Engineer: The target is a BD-FAE-like domain-containing protein from Nevskiaceae: MLRQLATTALIAFAVLGAACSTHLGKPSTPGPARVQTHYERVRDQVFTPADWPKPLLADVYVPEGAGPFPAVLVIHGGGWESGDRDQVKSIAKRLASRGFVAVNVTYRLVPEAIFPAQLQDVQQAVLWTRANAQRFRIDPKRIGAFGYSAGAHLAALLGGIGEAPPLGRPGLAIQAVVGGGTPTDLTRSAGGGLVPRFLGGSVEQKPAAYRDASPINHVSAGDPPVFLYHGGGDSLVSIDHAKDYEKALQAAGVPTELYVLRGRGHIGAFLTDGSAVDAALDFLDRYLRR

The starting binder is: MYLEYLLAYLEDLYKEYKGKLERESIKNLARAVFKGEGKVGDNYVVPLKKKDGSEETWISGVSLYSEHFDEAMKEWDKYIEEEEKKEKQ

Predicted starting complex, target first:
Amino acid sequence: MLRQLATTALIAFAVLGAACSTHLGKPSTPGPARVQTHYERVRDQVFTPADWPKPLLADVYVPEGAGPFPAVLVIHGGGWESGDRDQVKSIAKRLASRGFVAVNVTYRLVPEAIFPAQLQDVQQAVLWTRANAQRFRIDPKRIGAFGYSAGAHLAALLGGIGEAPPLGRPGLAIQAVVGGGTPTDLTRSAGGGLVPRFLGGSVEQKPAAYRDASPINHVSAGDPPVFLYHGGGDSLVSIDHAKDYEKALQAAGVPTELYVLRGRGHIGAFLTDGSAVDAALDFLDRYLRR
Amino acid sequence: MYLEYLLAYLEDLYKEYKGKLERESIKNLARAVFKGEGKVGDNYVVPLKKKDGSEETWISGVSLYSEHFDEAMKEWDKYIEEEEKKEKQ
Repeated sequence: MLRQLATTALIAFAVLGAACSTHLGKPSTPGPARVQTHYERVRDQVFTPADWPKPLLADVYVPEGAGPFPAVLVIHGGGWESGDRDQVKSIAKRLASRGFVAVNVTYRLVPEAIFPAQLQDVQQAVLWTRANAQRFRIDPKRIGAFGYSAGAHLAALLGGIGEAPPLGRPGLAIQAVVGGGTPTDLTRSAGGGLVPRFLGGSVEQKPAAYRDASPINHVSAGDPPVFLYHGGGDSLVSIDHAKDYEKALQAAGVPTELYVLRGRGHIGAFLTDGSAVDAALDFLDRYLRR
Repeated sequence: MYLEYLLAYLEDLYKEYKGKLERESIKNLARAVFKGEGKVGDNYVVPLKKKDGSEETWISGVSLYSEHFDEAMKEWDKYIEEEEKKEKQ
């Protein structure tokens, strides 16, 4: 009776859903058949050590069945200064209904903490997920990250940095990245308030922080596959973030897909993400379920 | 969510829907997303009136709740007025 059935018919905004989409980099071979299953939610799991600056929480969605399952860290947006696990709860539920363990996490927010605190927090969530694999029936060798906006930025950093020092270390490699509305070059957003508050200053004051915090500067051969989706009319995070990142990833030989929701902005793509998220889940089936 | 970030979200939302939805429907969508109005279970159910006179129902399980929403609505009409002036020039 405590099992939850995922909603199979999420109408991802049918009232505005005549918009065309374009899916670049899609493999020609059919992927695995889609799975649908029940899941259970385990709330408010502390994933941080006792000496962390504050306890941080995860809700874990565990599919029914024998497992072990691939796992996906789910990372909320909100400009690094707001948001919580509720923002991306629907993504976590959709992952779990497709046979992934979804690990929906919190992280420290501006102004309490600035970069690299948020990266360190989601990196700890990766280590915790791996350390708790037996408990949640996770395959510890099959961990991905899925985020939107600021959460997509953190997911992309997780993938690009991986184990590479000084920002990464052993145990932090992940095997797939999904990002929606992804900030990839923070120098594009150096004016105004969000990025300077996140990085502790302007690009002139903090050039190393801007370099370190920009996923596009962490592209290398051997990085995990990346699926990007983006509103074509996004005025908060320009689609050029996704296009430049996709180009850099492809030049490095990293499998990359870009799903464009034409005519959608930053919020609209998030609110009407149904087809893009379906394609992202199919991408995760291709790269994490094997 | 800081007020500045919420205003950036509202500007993005307006730019996307100003040619598709009546102004009050755009505001109702924003109230659902940022204030939690219209919640039914885990979803938000919002009736929308489109510019062509037809109506549709928006359904989503996403929320970006902000305690600053009422303050942001005071700036909302100012932004729209400025954008409408630009379109007339």

Analyst: All structures and binding effects here are computed, so experiments might show something different.

Engineer: Is Tyr9→Met, in the binder's first helix, predicted to strengthen or weaken binding?

Analyst: Predicted to strengthen it greatly, making this variant the current lead. With tyrosine, the binder has no reliable placement on the target. With methionine it settles, and Met9 rests against target Leu236 and Ile267. A flexible, nonpolar chain probably fits this hydrophobic spot better than a bulky ring.

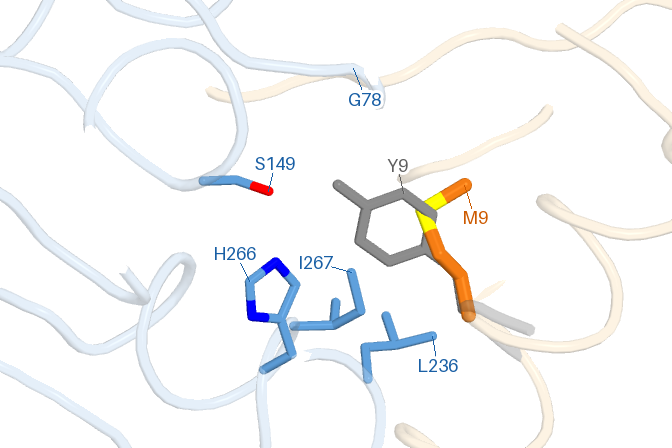
Tyr9→Met, with the old side chain gray, the new one orange, and target residues including Leu236, His266 and Ile267 blue. These views use one predicted model apiece and draw its polar contacts as dashes; the text follows the consensus of the predictions, so the two can differ.

Engineer: Gain, loss or no change from Leu13→Tyr, one helical turn along?

Analyst: A large predicted loss. Binder Leu13 sits against target Ile267, and with tyrosine there the complex becomes uncertain. The site seems to lack room for a larger side chain with a polar tip.

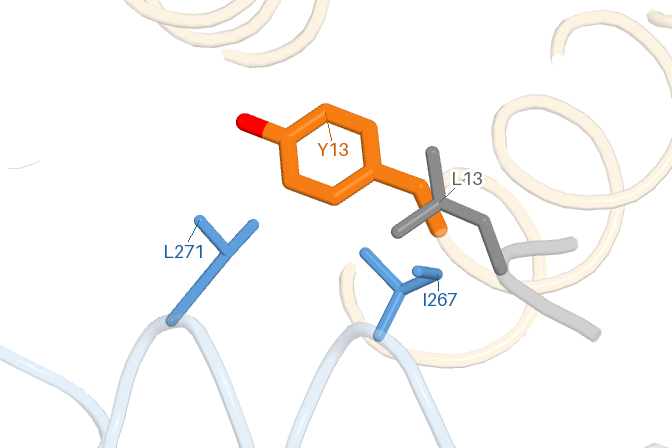
Leu13→Tyr beside target Ile267 and Leu271.

Engineer: Give me a brief verdict on Glu4→Gln with Tyr17→Arg, both in the first helix.

Analyst: A steep predicted decline. Binder Glu4 forms a salt bridge with target Arg197 and a hydrogen bond to the Gly193 backbone, while binder Tyr17 only grazes target Gly268 and Thr272. The variant has no dependable docked position. Losing the salt bridge is a plausible cause, but the new arginine could also matter.

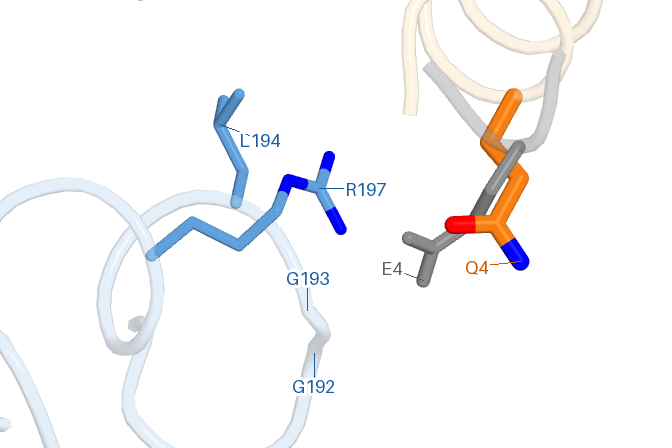
Glu4→Gln near target Gly193 and Arg197, with the variant laid onto the earlier design's pose.

Engineer: If a variant with Asp12→Ser and Lys15→Arg in that helix were built, would it beat the current lead?

Analyst: Probably not; it is expected to fall short. Binder Asp12 hydrogen-bonds to the backbone of target Ser235, His266 and Ile267. Serine keeps a hydrogen bond to Ser235 but loses those backbone bonds. Binder Arg15 also bonds to target Ser235, which lysine only brushes, and other contacts shift. The aspartate's network may be worth its closeness to the like-charged target Asp234, though neither replacement is isolated.

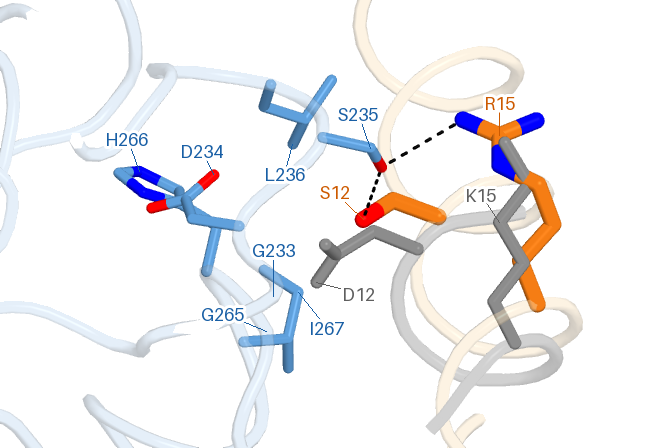
Asp12→Ser and Lys15→Arg with target Asp234, Ser235, His266 and Ile267.

Engineer: Does the binder bind better with Glu16→Ser in the first helix and Pro47→Lys in the first strand?

Analyst: No, it is predicted to bind far worse. Binder Glu16 lies against target Arg264 and hydrogen-bonds to the backbone of Gly265 and Gly268, whereas binder Pro47 makes no consistent contact. The variant cannot be placed with confidence. Serine may be too short for those bonds, or removing proline may disturb the fold.

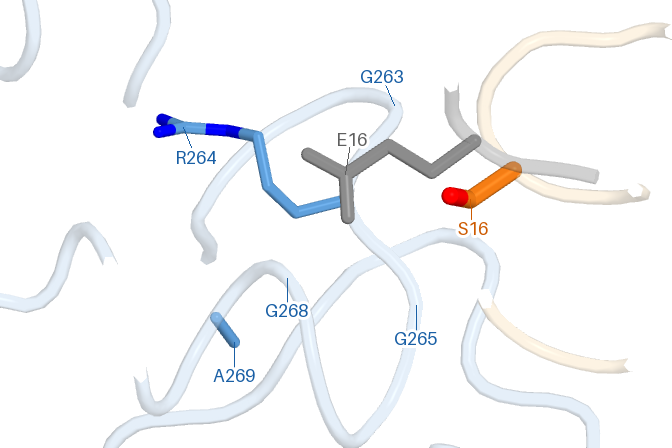
Glu16→Ser beside target Arg264, Gly265 and Gly268.

Engineer: Are Val33→Leu in the second helix and Val62→Phe in a loop predicted to strengthen or weaken binding?

Analyst: Predicted to strengthen it, and both join the current lead. Binder Leu33 keeps valine's contact with target Leu271. Binder Phe62 retains target Phe270 and Leu271 and also reaches Gln87. The backbone of binder Gly61 gains a hydrogen bond to target Lys89, while binder Asp42 loses salt bridges to target Lys89 and Lys93. Fuller coverage of the hydrophobic patch may explain the pair's advantage.

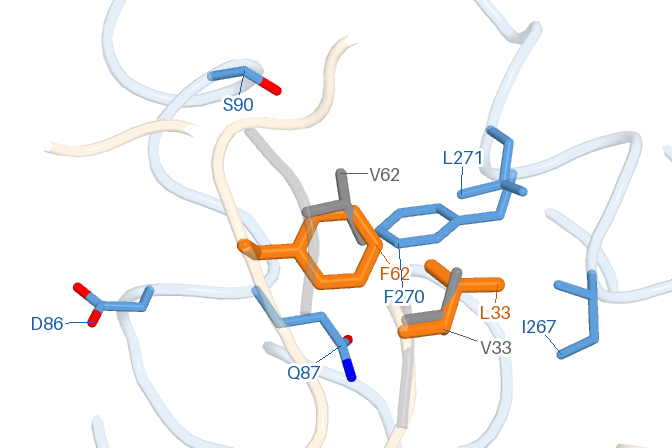
Val62→Phe and Val33→Leu with target Gln87, Phe270 and Leu271.

Engineer: Gain, loss or no change from Glu16→Thr plus Trp58→Leu, the latter in the second strand?

Analyst: A heavy loss in predicted binding. Binder Thr16 keeps the bond to target Gly265 but gives up Gly268 and Arg264. Binder Leu58 touches target Phe13, where tryptophan touches Leu271, and binder Gly61 loses its bond to target Lys89. Either replacement could be responsible.

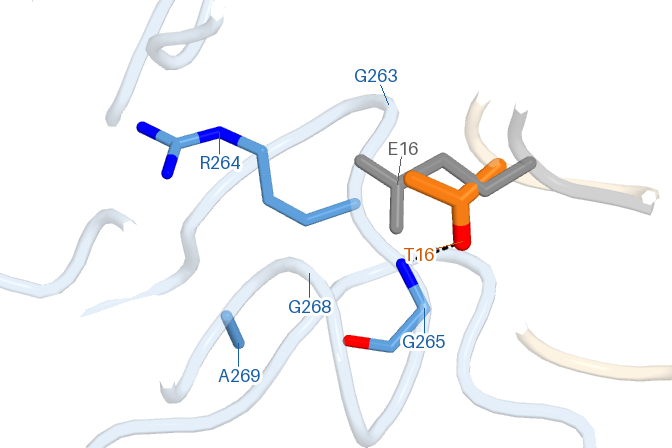
Glu16→Thr beside target Arg264, Gly265 and Gly268.

Engineer: How would you sum up Tyr5→Val, early in the first helix?

Analyst: A predicted decline. Binder Tyr5 lies across target Gly78, Gly79, Glu81 and Leu194, and hydrogen-bonds to the Gly79 backbone. Valine keeps only target Leu194, apparently lacking the reach to engage the glycine loop.

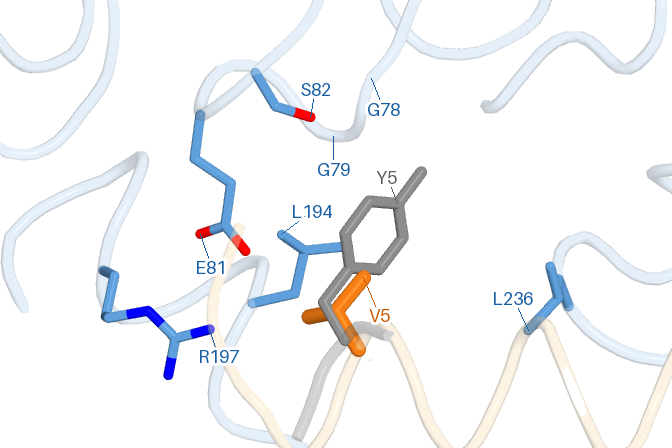
Tyr5→Val with target Gly78, Gly79, Glu81 and Leu194.

Engineer: Assuming the Glu16→Met variant were built, would it beat the current lead?

Analyst: Probably not; its computed binding falls far short. Methionine touches target Gly268 and Thr272 but makes none of glutamate's backbone hydrogen bonds. The binder shifts: its Asp12 gains contacts, but its Met1, Glu4 and Tyr5 lose interactions with target Ser82, Arg197 and Gly79, respectively. As a lone replacement, this suggests that Glu16 helps hold the whole helix in position.

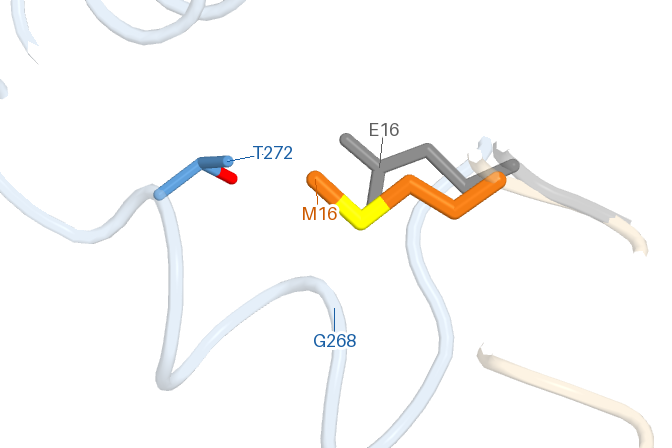
Glu16→Met near target Gly268 and Thr272, with the old binder laid onto the new pose.

Engineer: Is binding better with the neighbouring replacements Lys15→Met and Glu16→Asp?

Analyst: No, it is predicted to be about the same, so the current lead stays. Binder Asp16 loses the bond to target Gly268, but keeps the one to Gly265 and forms a salt bridge with Arg264. Binder Met15 has no lasting contact, and binder Lys20 comes near the like-charged target Arg264. Keeping a carboxylate at position 16 may be what lets these changes balance.

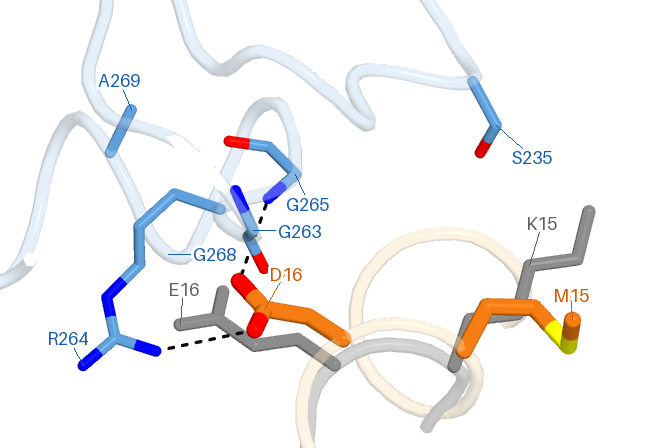
Glu16→Asp and Lys15→Met with target Ser235, Arg264 and Gly265.

Engineer: Is Ser60→Phe, in the second strand, predicted to strengthen or weaken binding?

Analyst: Predicted to strengthen it, and this becomes the current lead. Serine makes no regular contact, whereas phenylalanine reaches target Leu271. The ring probably buries more of the nonpolar surface that binder Leu33 and Phe62 already adjoin.

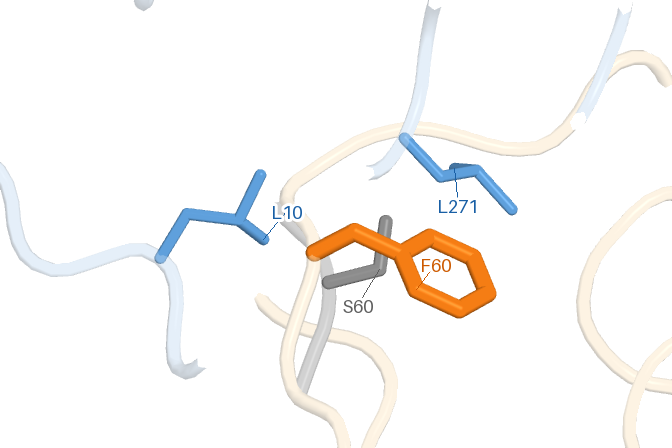
Ser60→Phe with target Leu10 and Leu271.

Engineer: Gain, loss or no change from Trp58→Met in that strand with Gly61→Asp in the following loop?

Analyst: A predicted gain, and both carry forward. Binder Met58 preserves the contact with target Leu271. Binder Asp61 keeps the backbone hydrogen bond to target Lys89 and now also leans against it. Binder Leu64 picks up target Gln87, while binder Phe62 leaves target Asp86. An acid may suit the nearby lysine, but no salt bridge appears, and the credit belongs to the pair.

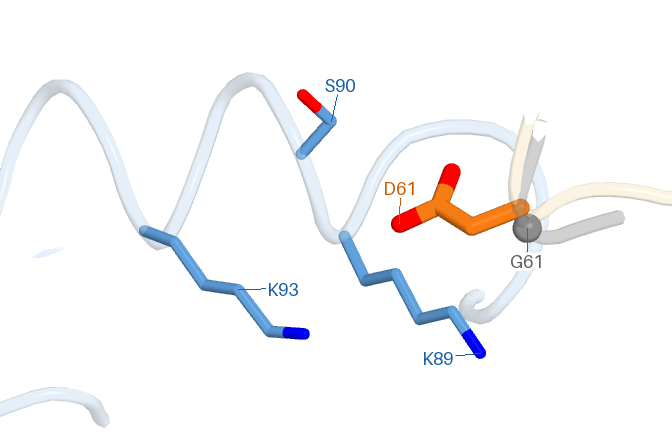
Gly61→Asp beside target Lys89, Ser90 and Lys93.

Engineer: In brief, what is the consequence of Leu64→Arg, further along that loop?

Analyst: A decline in modelled binding. Leucine nestles against target Gln87, while arginine only skims it and target Gly77, Gly78, Ser82 and Gly83. The variant seems to trade a snug contact for a charge without a partner.

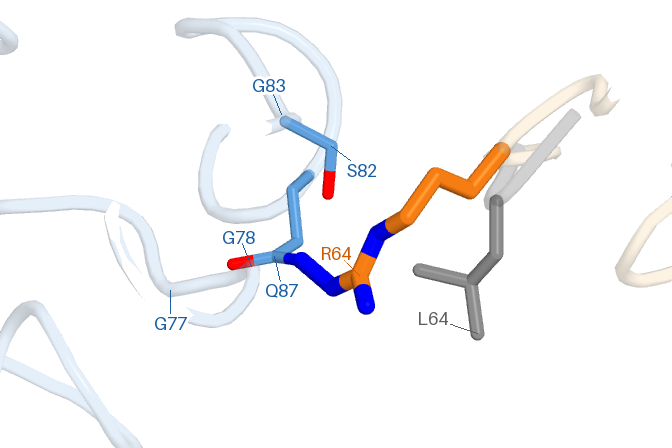
Leu64→Arg with target Gly77, Gly78, Ser82, Gly83 and Gln87.

Engineer: Would a variant with Leu29→Val in the second helix and Asp61→Val in the loop beat the current lead?

Analyst: Probably not; it is predicted to bind far worse. Binder Leu29 reaches target Leu271, but the shorter valine does not. Binder Val61 still touches target Lys89, without the backbone hydrogen bond. Binder Met58 also moves from target Leu271 to Phe13. New contacts near the target's N-terminus apparently fail to compensate, though the two replacements cannot be judged separately.

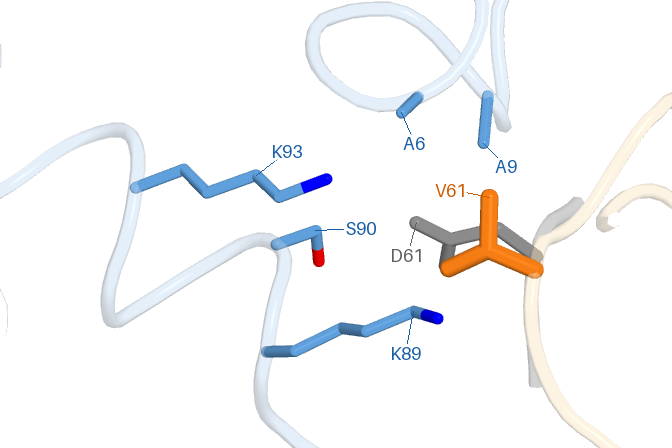
Asp61→Val with target Lys89, Ser90 and Lys93.

Engineer: Which design ranks best overall?

Analyst: The one carrying Tyr9→Met, Val33→Leu, Trp58→Met, Ser60→Phe, Gly61→Asp and Val62→Phe. It has a confidently modelled interface and far better predicted binding than the start.

Its sequence is: MYLEYLLAMLEDLYKEYKGKLERESIKNLARALFKGEGKVGDNYVVPLKKKDGSEETMIFDFSLYSEHFDEAMKEWDKYIEEEEKKEKQ

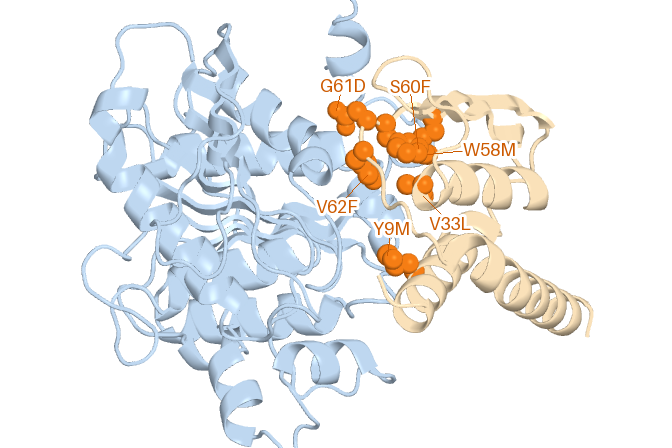
The whole final complex, with the target pale blue, the binder pale orange, and side chains that differ from the start as orange spheres.

Engineer: What does this target want from a binder?

Analyst: The predictions favor a first helix that pairs polar anchors with closely fitting nonpolar residues. Binder Glu4 meets target Arg197, Tyr5 reaches the target's Gly79 backbone, and binder Asp12 and Glu16 bond to the target backbone at Ser235 and from Gly265 to Gly268. Aspartate also appears acceptable at 16. Binder Met9 and Leu13 cover target Ile267.

They also favor surrounding target Leu271 with sizeable hydrophobic side chains, here binder Leu29, Leu33, Met58, Phe60 and Phe62, although only Phe60 has its contribution isolated. Alongside these, binder Asp61 bonds through its backbone to target Lys89, and binder Leu64 rests on target Gln87.

The predictions disfavor tyrosine at binder positions 9 and 13, valine at 5, methionine at 16 and arginine at 64. Less certainly, since the evidence comes from paired replacements, they argue against small neutral residues at 16, shortening Leu29, or removing the acids at 4, 12 and 61.